The target is a bacterial GIY-YIG domain-containing protein. Its site spans helices, strands and adjoining loops, and mixes charged side chains, many of them basic, with nonpolar ones.

Target sequence: MYYFYILRCSDSSLYCGMTSNLEKRVGEHNSNSSKGAKYLRSKKPVVLVYSETFPDIKTAMNRELQIKRWTKDKKEALIKGDVELLKKL

Starting design, a 94-residue helical minibinder: DPLIDATAREYEEAVAARNPAKAESFAREGRQLLREIRRGRTEEERTAALERAMDKLAAHAQRNREGFSPEDLMDVIEDGLELMTDVVDELDSQ

Backbone model:
Amino acid sequence: MYYFYILRCSDSSLYCGMTSNLEKRVGEHNSNSSKGAKYLRSKKPVVLVYSETFPDIKTAMNRELQIKRWTKDKKEALIKGDVELLKKL
Amino acid sequence: DPLIDATAREYEEAVAARNPAKAESFAREGRQLLREIRRGRTEEERTAALERAMDKLAAHAQRNREGFSPEDLMDVIEDGLELMTDVVDELDSQ
Repeated sequence: MYYFYILRCSDSSLYCGMTSNLEKRVGEHNSNSSKGAKYLRSKKPVVLVYSETFPDIKTAMNRELQIKRWTKDKKEALIKGDVELLKKL
Repeated sequence: DPLIDATAREYEEAVAARNPAKAESFAREGRQLLREIRRGRTEEERTAALERAMDKLAAHAQRNREGFSPEDLMDVIEDGLELMTDVVDELDSQ
């Protein structure tokens, strides 16, 4: 099982990723280890705020490619589940 | 190319954190794919190149999966996607 996910950073910014293990990956991002994303090192702690599941890696990867470059407002609408706001953005 | 070189070194570090013996080959593949992305002349071309690059990176990862847990292999692919997307965003901003 594969995941697309969104984290909320300590500065309120959003970070998108994909993984096969949410708990492990979020832990890596919050740790001092080199496995966590460098972008997030100054923005800890990070909190999981959204996820979707996929049966295969290519579908999860395509979802991240689609959403990663969305505006913050569009990502926030997705997190809230505000379908009408998402359509306007 | 300083942007490609820095990005490839960053990817090498990310892979080394999971399997040091794999780091150089993944960084080399990443550098090659970043060069393909940079050949794009428009945002549309670079986005298409990013999508192709990620398919190739995932295929490279599958061929070189020995020595990785399935979770680490997936995270190596995700690290590559993040770094390559950052390069596309930087190039599109210039």

Nothing here is measured: every structure and every outcome is computed. Each variant is made from the working design, the best so far, and compared with it.

The first substitution is Ala17→Tyr, in binder helix 1, where alanine rests against target Ser34. The variant ranks worse. Tyrosine lies against target Lys35 instead, and hydrogen bonds from binder Thr47 and Asp75 disappear. The bulky ring may nudge the binder away from these distant partners.

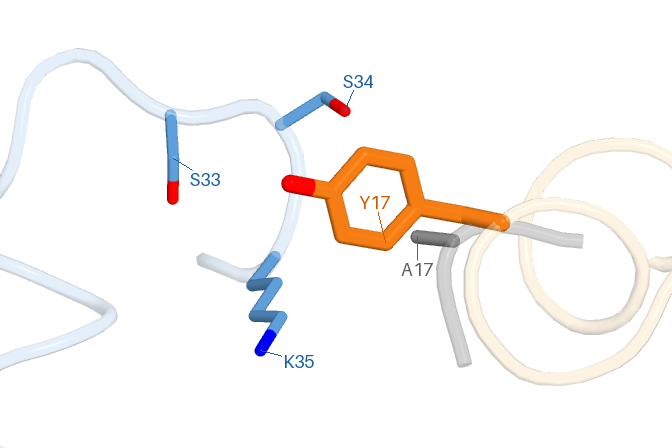
Ala17→Tyr beside target Ser33, Ser34 and Lys35, with the old side chain gray, the new one orange and target residues blue. Each close-up shows one of several predicted models, with close polar atoms joined by dashes; the text follows the consensus of the predictions, so the two can differ.

Asp75→Thr changes a helix 4 residue that hydrogen-bonds to target Thr19 and forms a salt bridge with Arg25, close to the like-charged Glu28. Computed binding goes down. Threonine only grazes target Glu28, so the lost polar contacts probably outweigh any relief from repulsion.

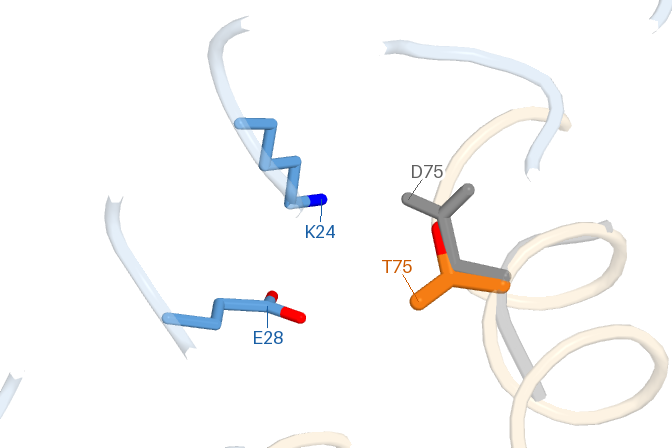
Asp75→Thr near target Lys24 and Glu28, with the old binder laid onto the new pose.

Binder Met74, also in helix 4, nestles among target Tyr2, Met18, Thr19, Ser20 and Ile57. With Met74→Leu, the ranking is essentially unchanged. Leucine touches the same residues, suggesting that either nonpolar side chain fills this space. Methionine stays.

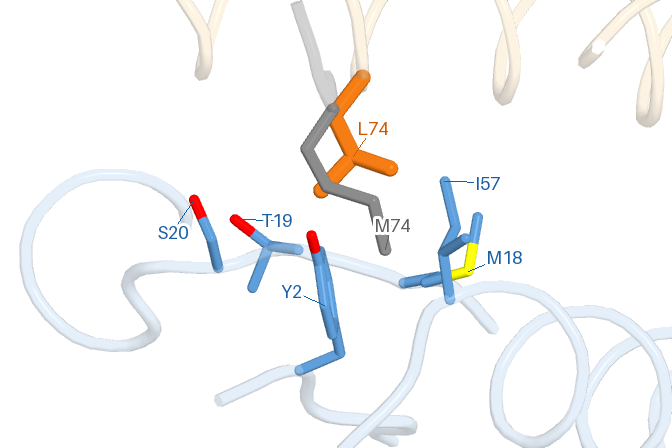
Met74→Leu among target Tyr2, Met18, Thr19, Ser20 and Ile57.

Glu71→Leu replaces a helix 4 glutamate that hydrogen-bonds to target Asn21 and pairs with Lys24. The predicted effect is negative. Leucine can make neither polar interaction and hardly reaches target Lys24, which also loses its salt bridge to binder Asp72. This edge of the site appears to prefer a polar, acidic partner.

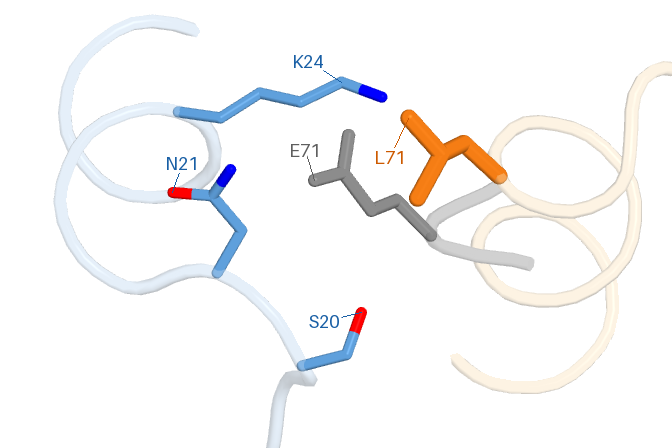
Glu71→Leu beside target Ser20, Asn21 and Lys24.

In helix 3, Met54→Arg alters a side chain lying against target Met61. This variant is inferior by the score. Arginine keeps that contact, reaches target Leu65 and hydrogen-bonds to Asn62, while binder Leu81 loses touch with target Glu64. Placing a charge against nonpolar residues may cost more than the added contacts return.

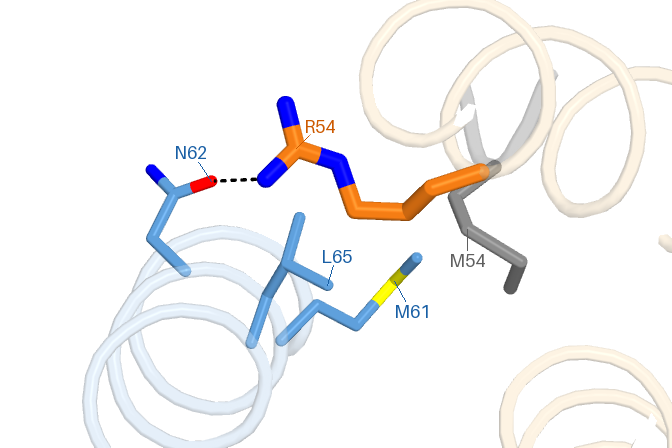
Met54→Arg with target Met61, Asn62 and Leu65.

Ile77→Asn and Val88→Lys come together in helix 4, where the isoleucine brushes target Met18 and Ile57 and the valine brushes Arg69. Predicted affinity decreases. Asn77 scarcely meets target Ile57, and Lys88 finds no lasting partner. Lost nonpolar character or a positive charge near target Arg69 could be responsible, but the two substitutions cannot be separated.

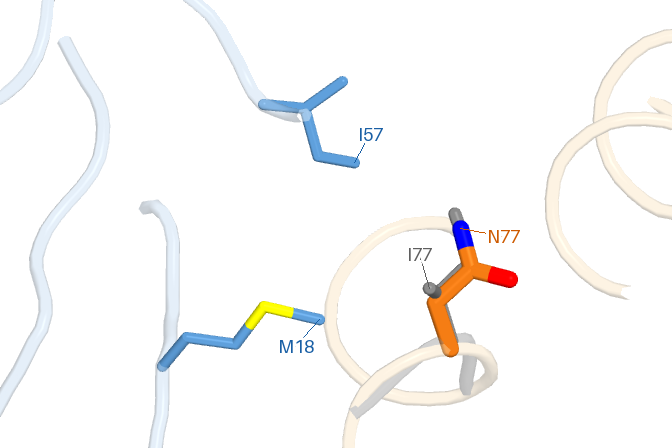
Ile77→Asn near target Met18 and Ile57.

Binder Arg18, in helix 1, leans on target Lys35 and hydrogen-bonds to its backbone, near the like-charged Arg25. Arg18→His leaves computed binding about level and is not kept. Histidine still lies against target Lys35, and losing the hydrogen bond may be offset by reduced repulsion.

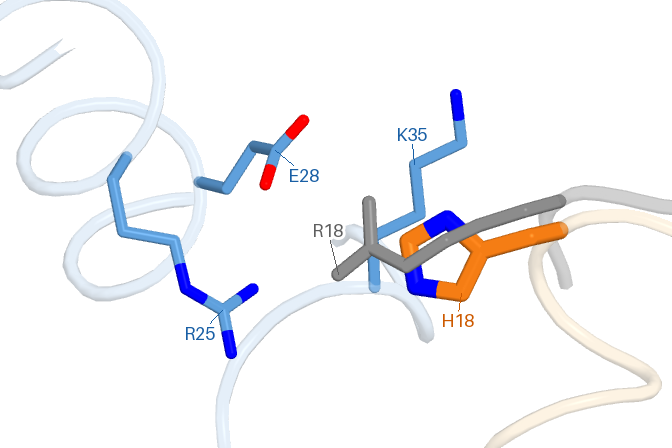
Arg18→His with target Arg25, Glu28 and Lys35.

Arg18→Asp reverses the charge of that same arginine beside target Lys35. The variant ranks worse. Aspartate forms a salt bridge with the lysine, but binder Ala17, Glu71 and Asp72 each lose a contact. A short acid may reach its partner only at the expense of the fit elsewhere.

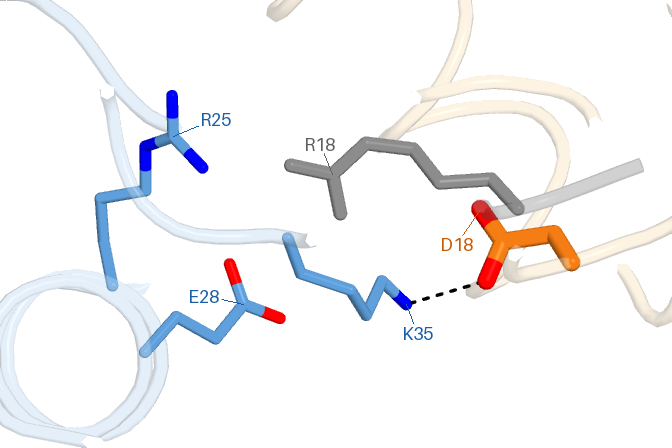
Arg18→Asp with target Arg25, Glu28 and Lys35.

Ile77→His, made alone, replaces the isoleucine that lightly touches target Met18 and Ile57. Computed binding goes down sharply. The variant has no reliably modelled pose, so there are no new contacts to interpret. Isoleucine may support the seating of helix 4 in a way that more polar residues cannot, which would also fit the asparagine variant.

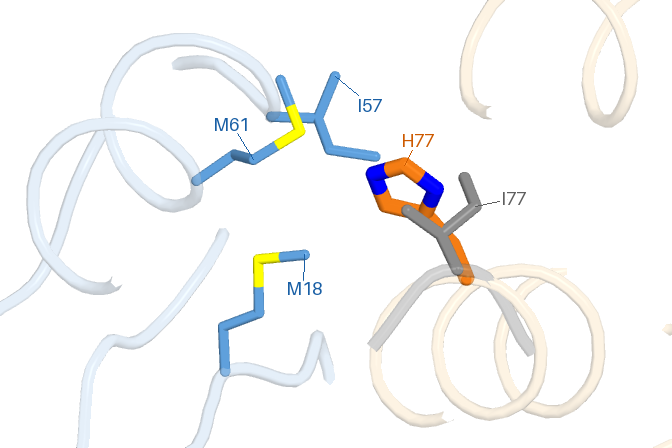
Ile77→His near target Met18, Ile57 and Met61, with the variant laid onto the earlier design's pose.

Asp86→Ser and Asp89→Val remove two acids from helix 4. Asp86 has no consistent target contact, while Asp89 forms a salt bridge with target Arg69. The pair is far superior by the score and enters the working design. Ser86 hydrogen-bonds to target Lys68, and Val89 rests against the same lysine. The pose shifts, bringing binder Glu43 onto target Arg69 and binder Thr47 onto target Leu65. Lysine offers a nonpolar stem as well as a charged tip, and the new pair plausibly suits both, although neither substitution can be credited alone.

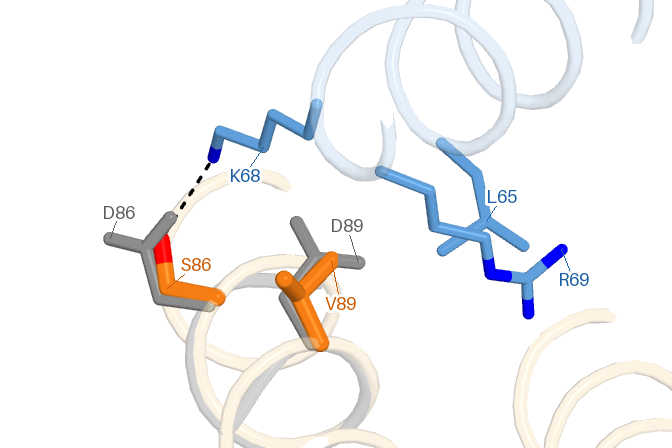
Asp86→Ser and Asp89→Val near target Leu65, Lys68 and Arg69, with the old binder laid onto the new pose.

Glu10→Asp shortens a helix 1 residue that lies along target Lys38 and hydrogen-bonds to its backbone. The predicted effect is neutral, and glutamate stays. Aspartate forms a salt bridge with that lysine instead, apparently an even trade.

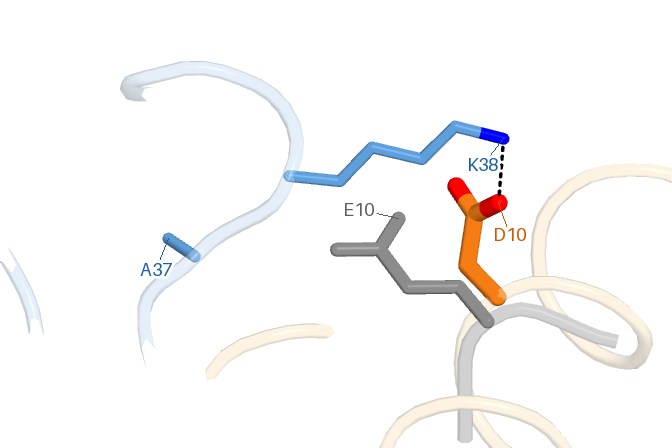
Glu10→Asp beside target Ala37 and Lys38.

Thr47→Ser is combined with Asp79→Lys. In helix 3, Thr47 touches target Leu65 and hydrogen-bonds to Arg69; in helix 4, Asp79 pairs with target Arg25. Predicted affinity decreases steeply. Serine keeps the hydrogen bond but gives up the leucine contact, and Lys79 faces target Arg25 with a like charge. Turning attraction into repulsion is the likelier cause, though it is not tested alone.

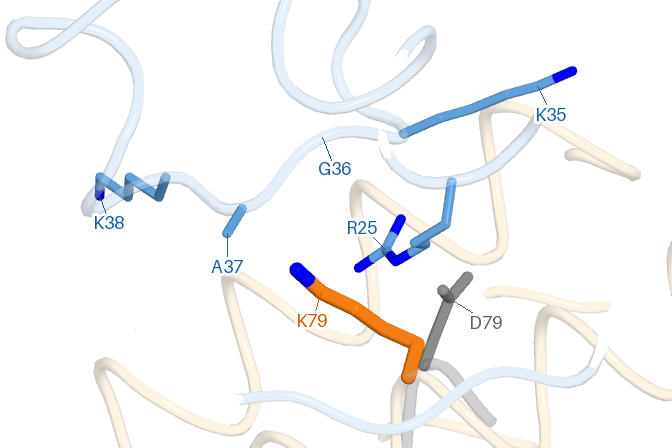
Asp79→Lys near target Arg25, Lys35 and Lys38.

Arg18→Lys comes with Glu51→Tyr. Binder Arg18 now pairs with target Glu28 and leans on Lys35, while Glu51 in helix 3 hydrogen-bonds to target Asn62. The variant ranks far worse. Lysine keeps both of those arginine contacts, and tyrosine keeps the hydrogen bond while adding contact with target Met61. These contacts do not explain the drop.

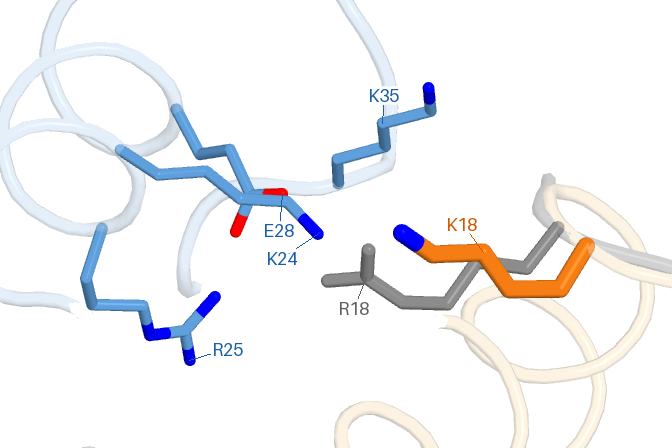
Arg18→Lys among target Lys24, Arg25, Glu28 and Lys35.

Glu82→Ser shrinks a helix 4 residue that hydrogen-bonds to target Tyr15 and forms a salt bridge with Arg25. The predicted effect is positive, and serine is carried forward. It hydrogen-bonds to target Glu64, and its backbone bonds to Lys68. A small, neutral hydroxyl probably suits the space next to the target's glutamate better than another long acid.

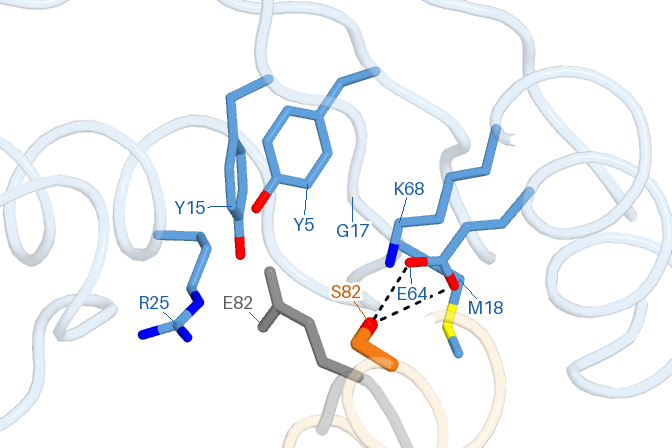
Glu82→Ser with target Tyr15, Arg25, Glu64 and Lys68.

Binder Val88 now sits against target Leu65. With Val88→Asp, computed binding goes down by a large margin. Aspartate still touches the leucine and gains a salt bridge with target Arg69. The likely penalty is a carboxylate partly shielded from water by a nonpolar neighbour, a cost the new charge pair does not seem to repay.

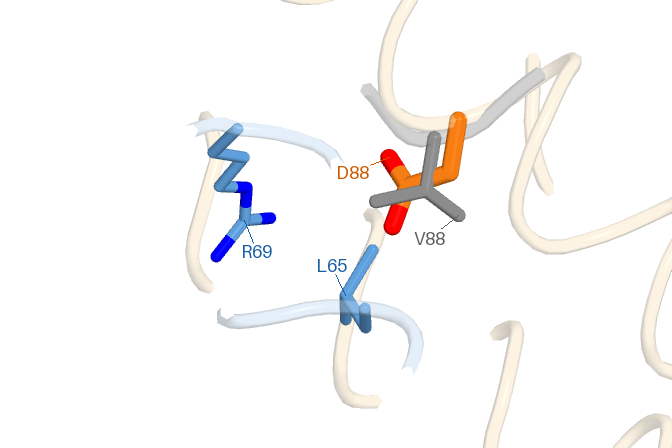
Val88→Asp beside target Leu65 and Arg69.

Glu78→Leu replaces a helix 4 glutamate that touches and hydrogen-bonds to target Thr19 and Ser20. Predicted affinity increases, and the working design takes up the leucine. It stays against both residues and extends to target Met18 and Ile57. Nearby, binder Glu71 bonds to target Asn21, and binder Asp72 pairs with target Lys24. Covering the nonpolar patch appears to be worth more than the lost hydrogen bonds.

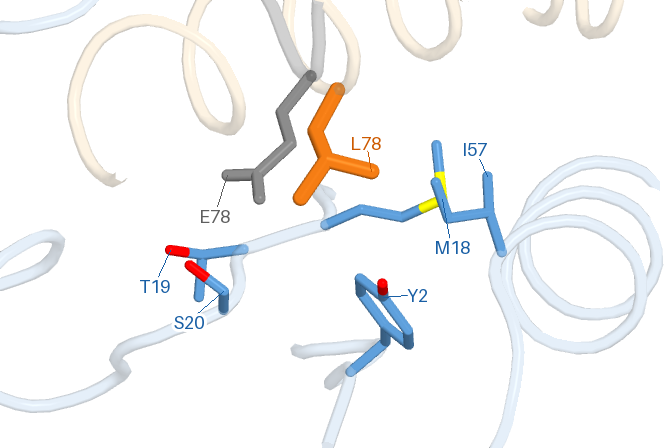
Glu78→Leu among target Tyr2, Met18, Thr19, Ser20 and Ile57.

Glu51→Asp and Asp92→Glu alter the lengths of two acids. Binder Glu51 pairs with target Lys58 and hydrogen-bonds to Asn62, while Asp92, near the end of helix 4, pairs with target Arg69. The variant ties with the working design, which is retained. Both salt bridges survive, suggesting that charge matters more than exact reach here.

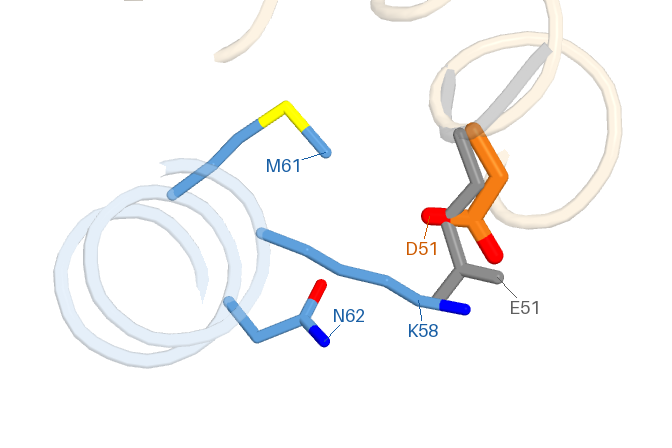
Glu51→Asp with target Lys58, Met61 and Asn62.

Asp75→Glu is made together with Leu78→Arg. Binder Asp75 now merely lies near target Glu28, while Leu78 covers target Met18, Thr19, Ser20 and Ile57. The result is far inferior by the score. Both new side chains hydrogen-bond to target Ser20, but Arg78 lacks the Ile57 contact and presses against target Tyr2 and Met18. A charge on this patch is a plausible cause, consistent with leucine outranking glutamate there, though Glu75 may contribute.

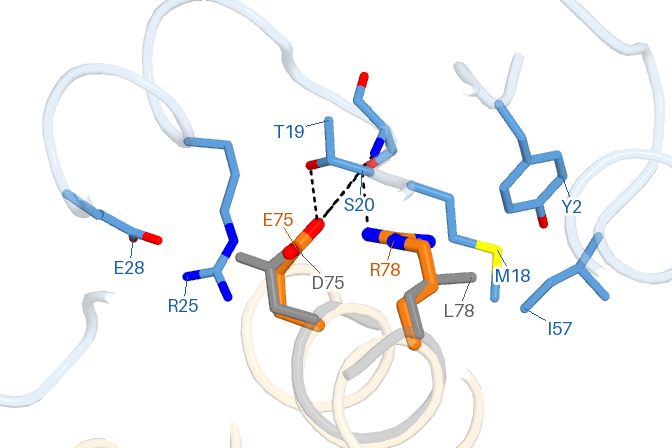
Asp75→Glu and Leu78→Arg near target Tyr2, Met18, Thr19, Ser20, Glu28 and Ile57.

Thr85→Val swaps a hydroxyl for a methyl on a helix 4 residue that touches target Leu65 and hydrogen-bonds to Lys68. Predicted affinity holds roughly steady, so threonine stays. Valine rests against target Glu64 and Leu65, perhaps making up in packing for the missing bond.

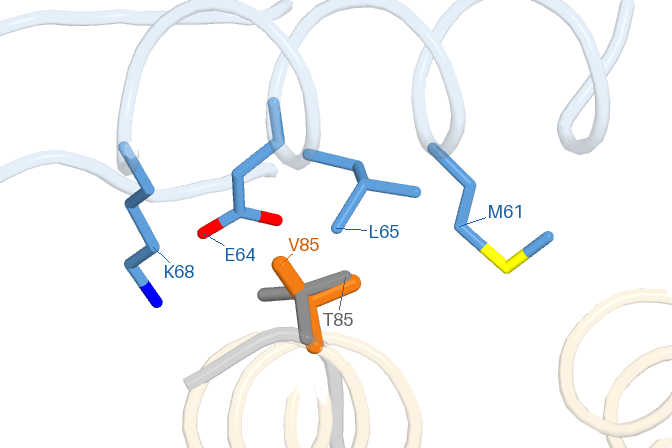
Thr85→Val with target Met61, Glu64, Leu65 and Lys68.

The best design overall carries Glu78→Leu, Glu82→Ser, Asp86→Ser and Asp89→Val. It ranks far better than the start, and its interface is predicted with confidence.

Final sequence: DPLIDATAREYEEAVAARNPAKAESFAREGRQLLREIRRGRTEEERTAALERAMDKLAAHAQRNREGFSPEDLMDVILDGLSLMTSVVVELDSQ

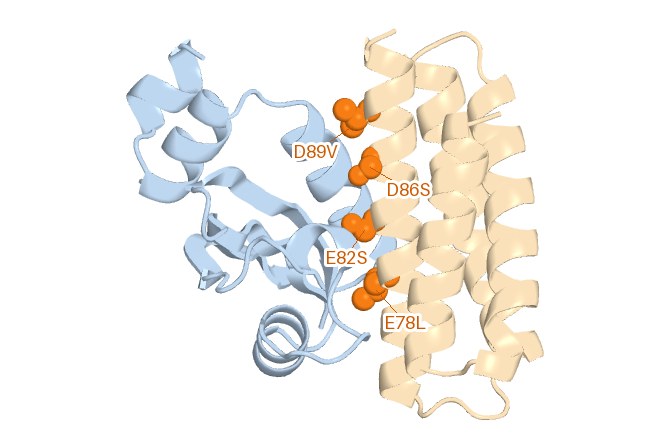
The whole final complex, with the target pale blue, the binder pale orange and side chains that differ from the start as orange spheres.

The predictions favor an interface carried by binder helix 4, with support from helices 1 and 3. Nonpolar side chains suit binder positions 74 and 78, over target Tyr2, Met18 and Ile57, and positions 54, 81 and 88, along target Met61 and Leu65. Binder Ile77 is worth keeping despite its slight contact. Around target Glu64 and Lys68, the preference is for compact, uncharged binder residues: serine at 82, threonine or valine at 85, and serine at 86 together with valine at 89.

Acids are favored where they meet a particular basic partner, as binder Glu71 does with target Lys24 and, less certainly, binder positions 79, 51 and 92 do with target Arg25, Lys58 and Arg69. Yet the target's many basic residues do not call for acids everywhere, since every retained substitution removes one. The predictions argue against charges on the nonpolar patches, a positive charge at binder position 79, a bulky ring at 17 and aspartate at 18 or 88, even where the change brings a new salt bridge or hydrogen bond.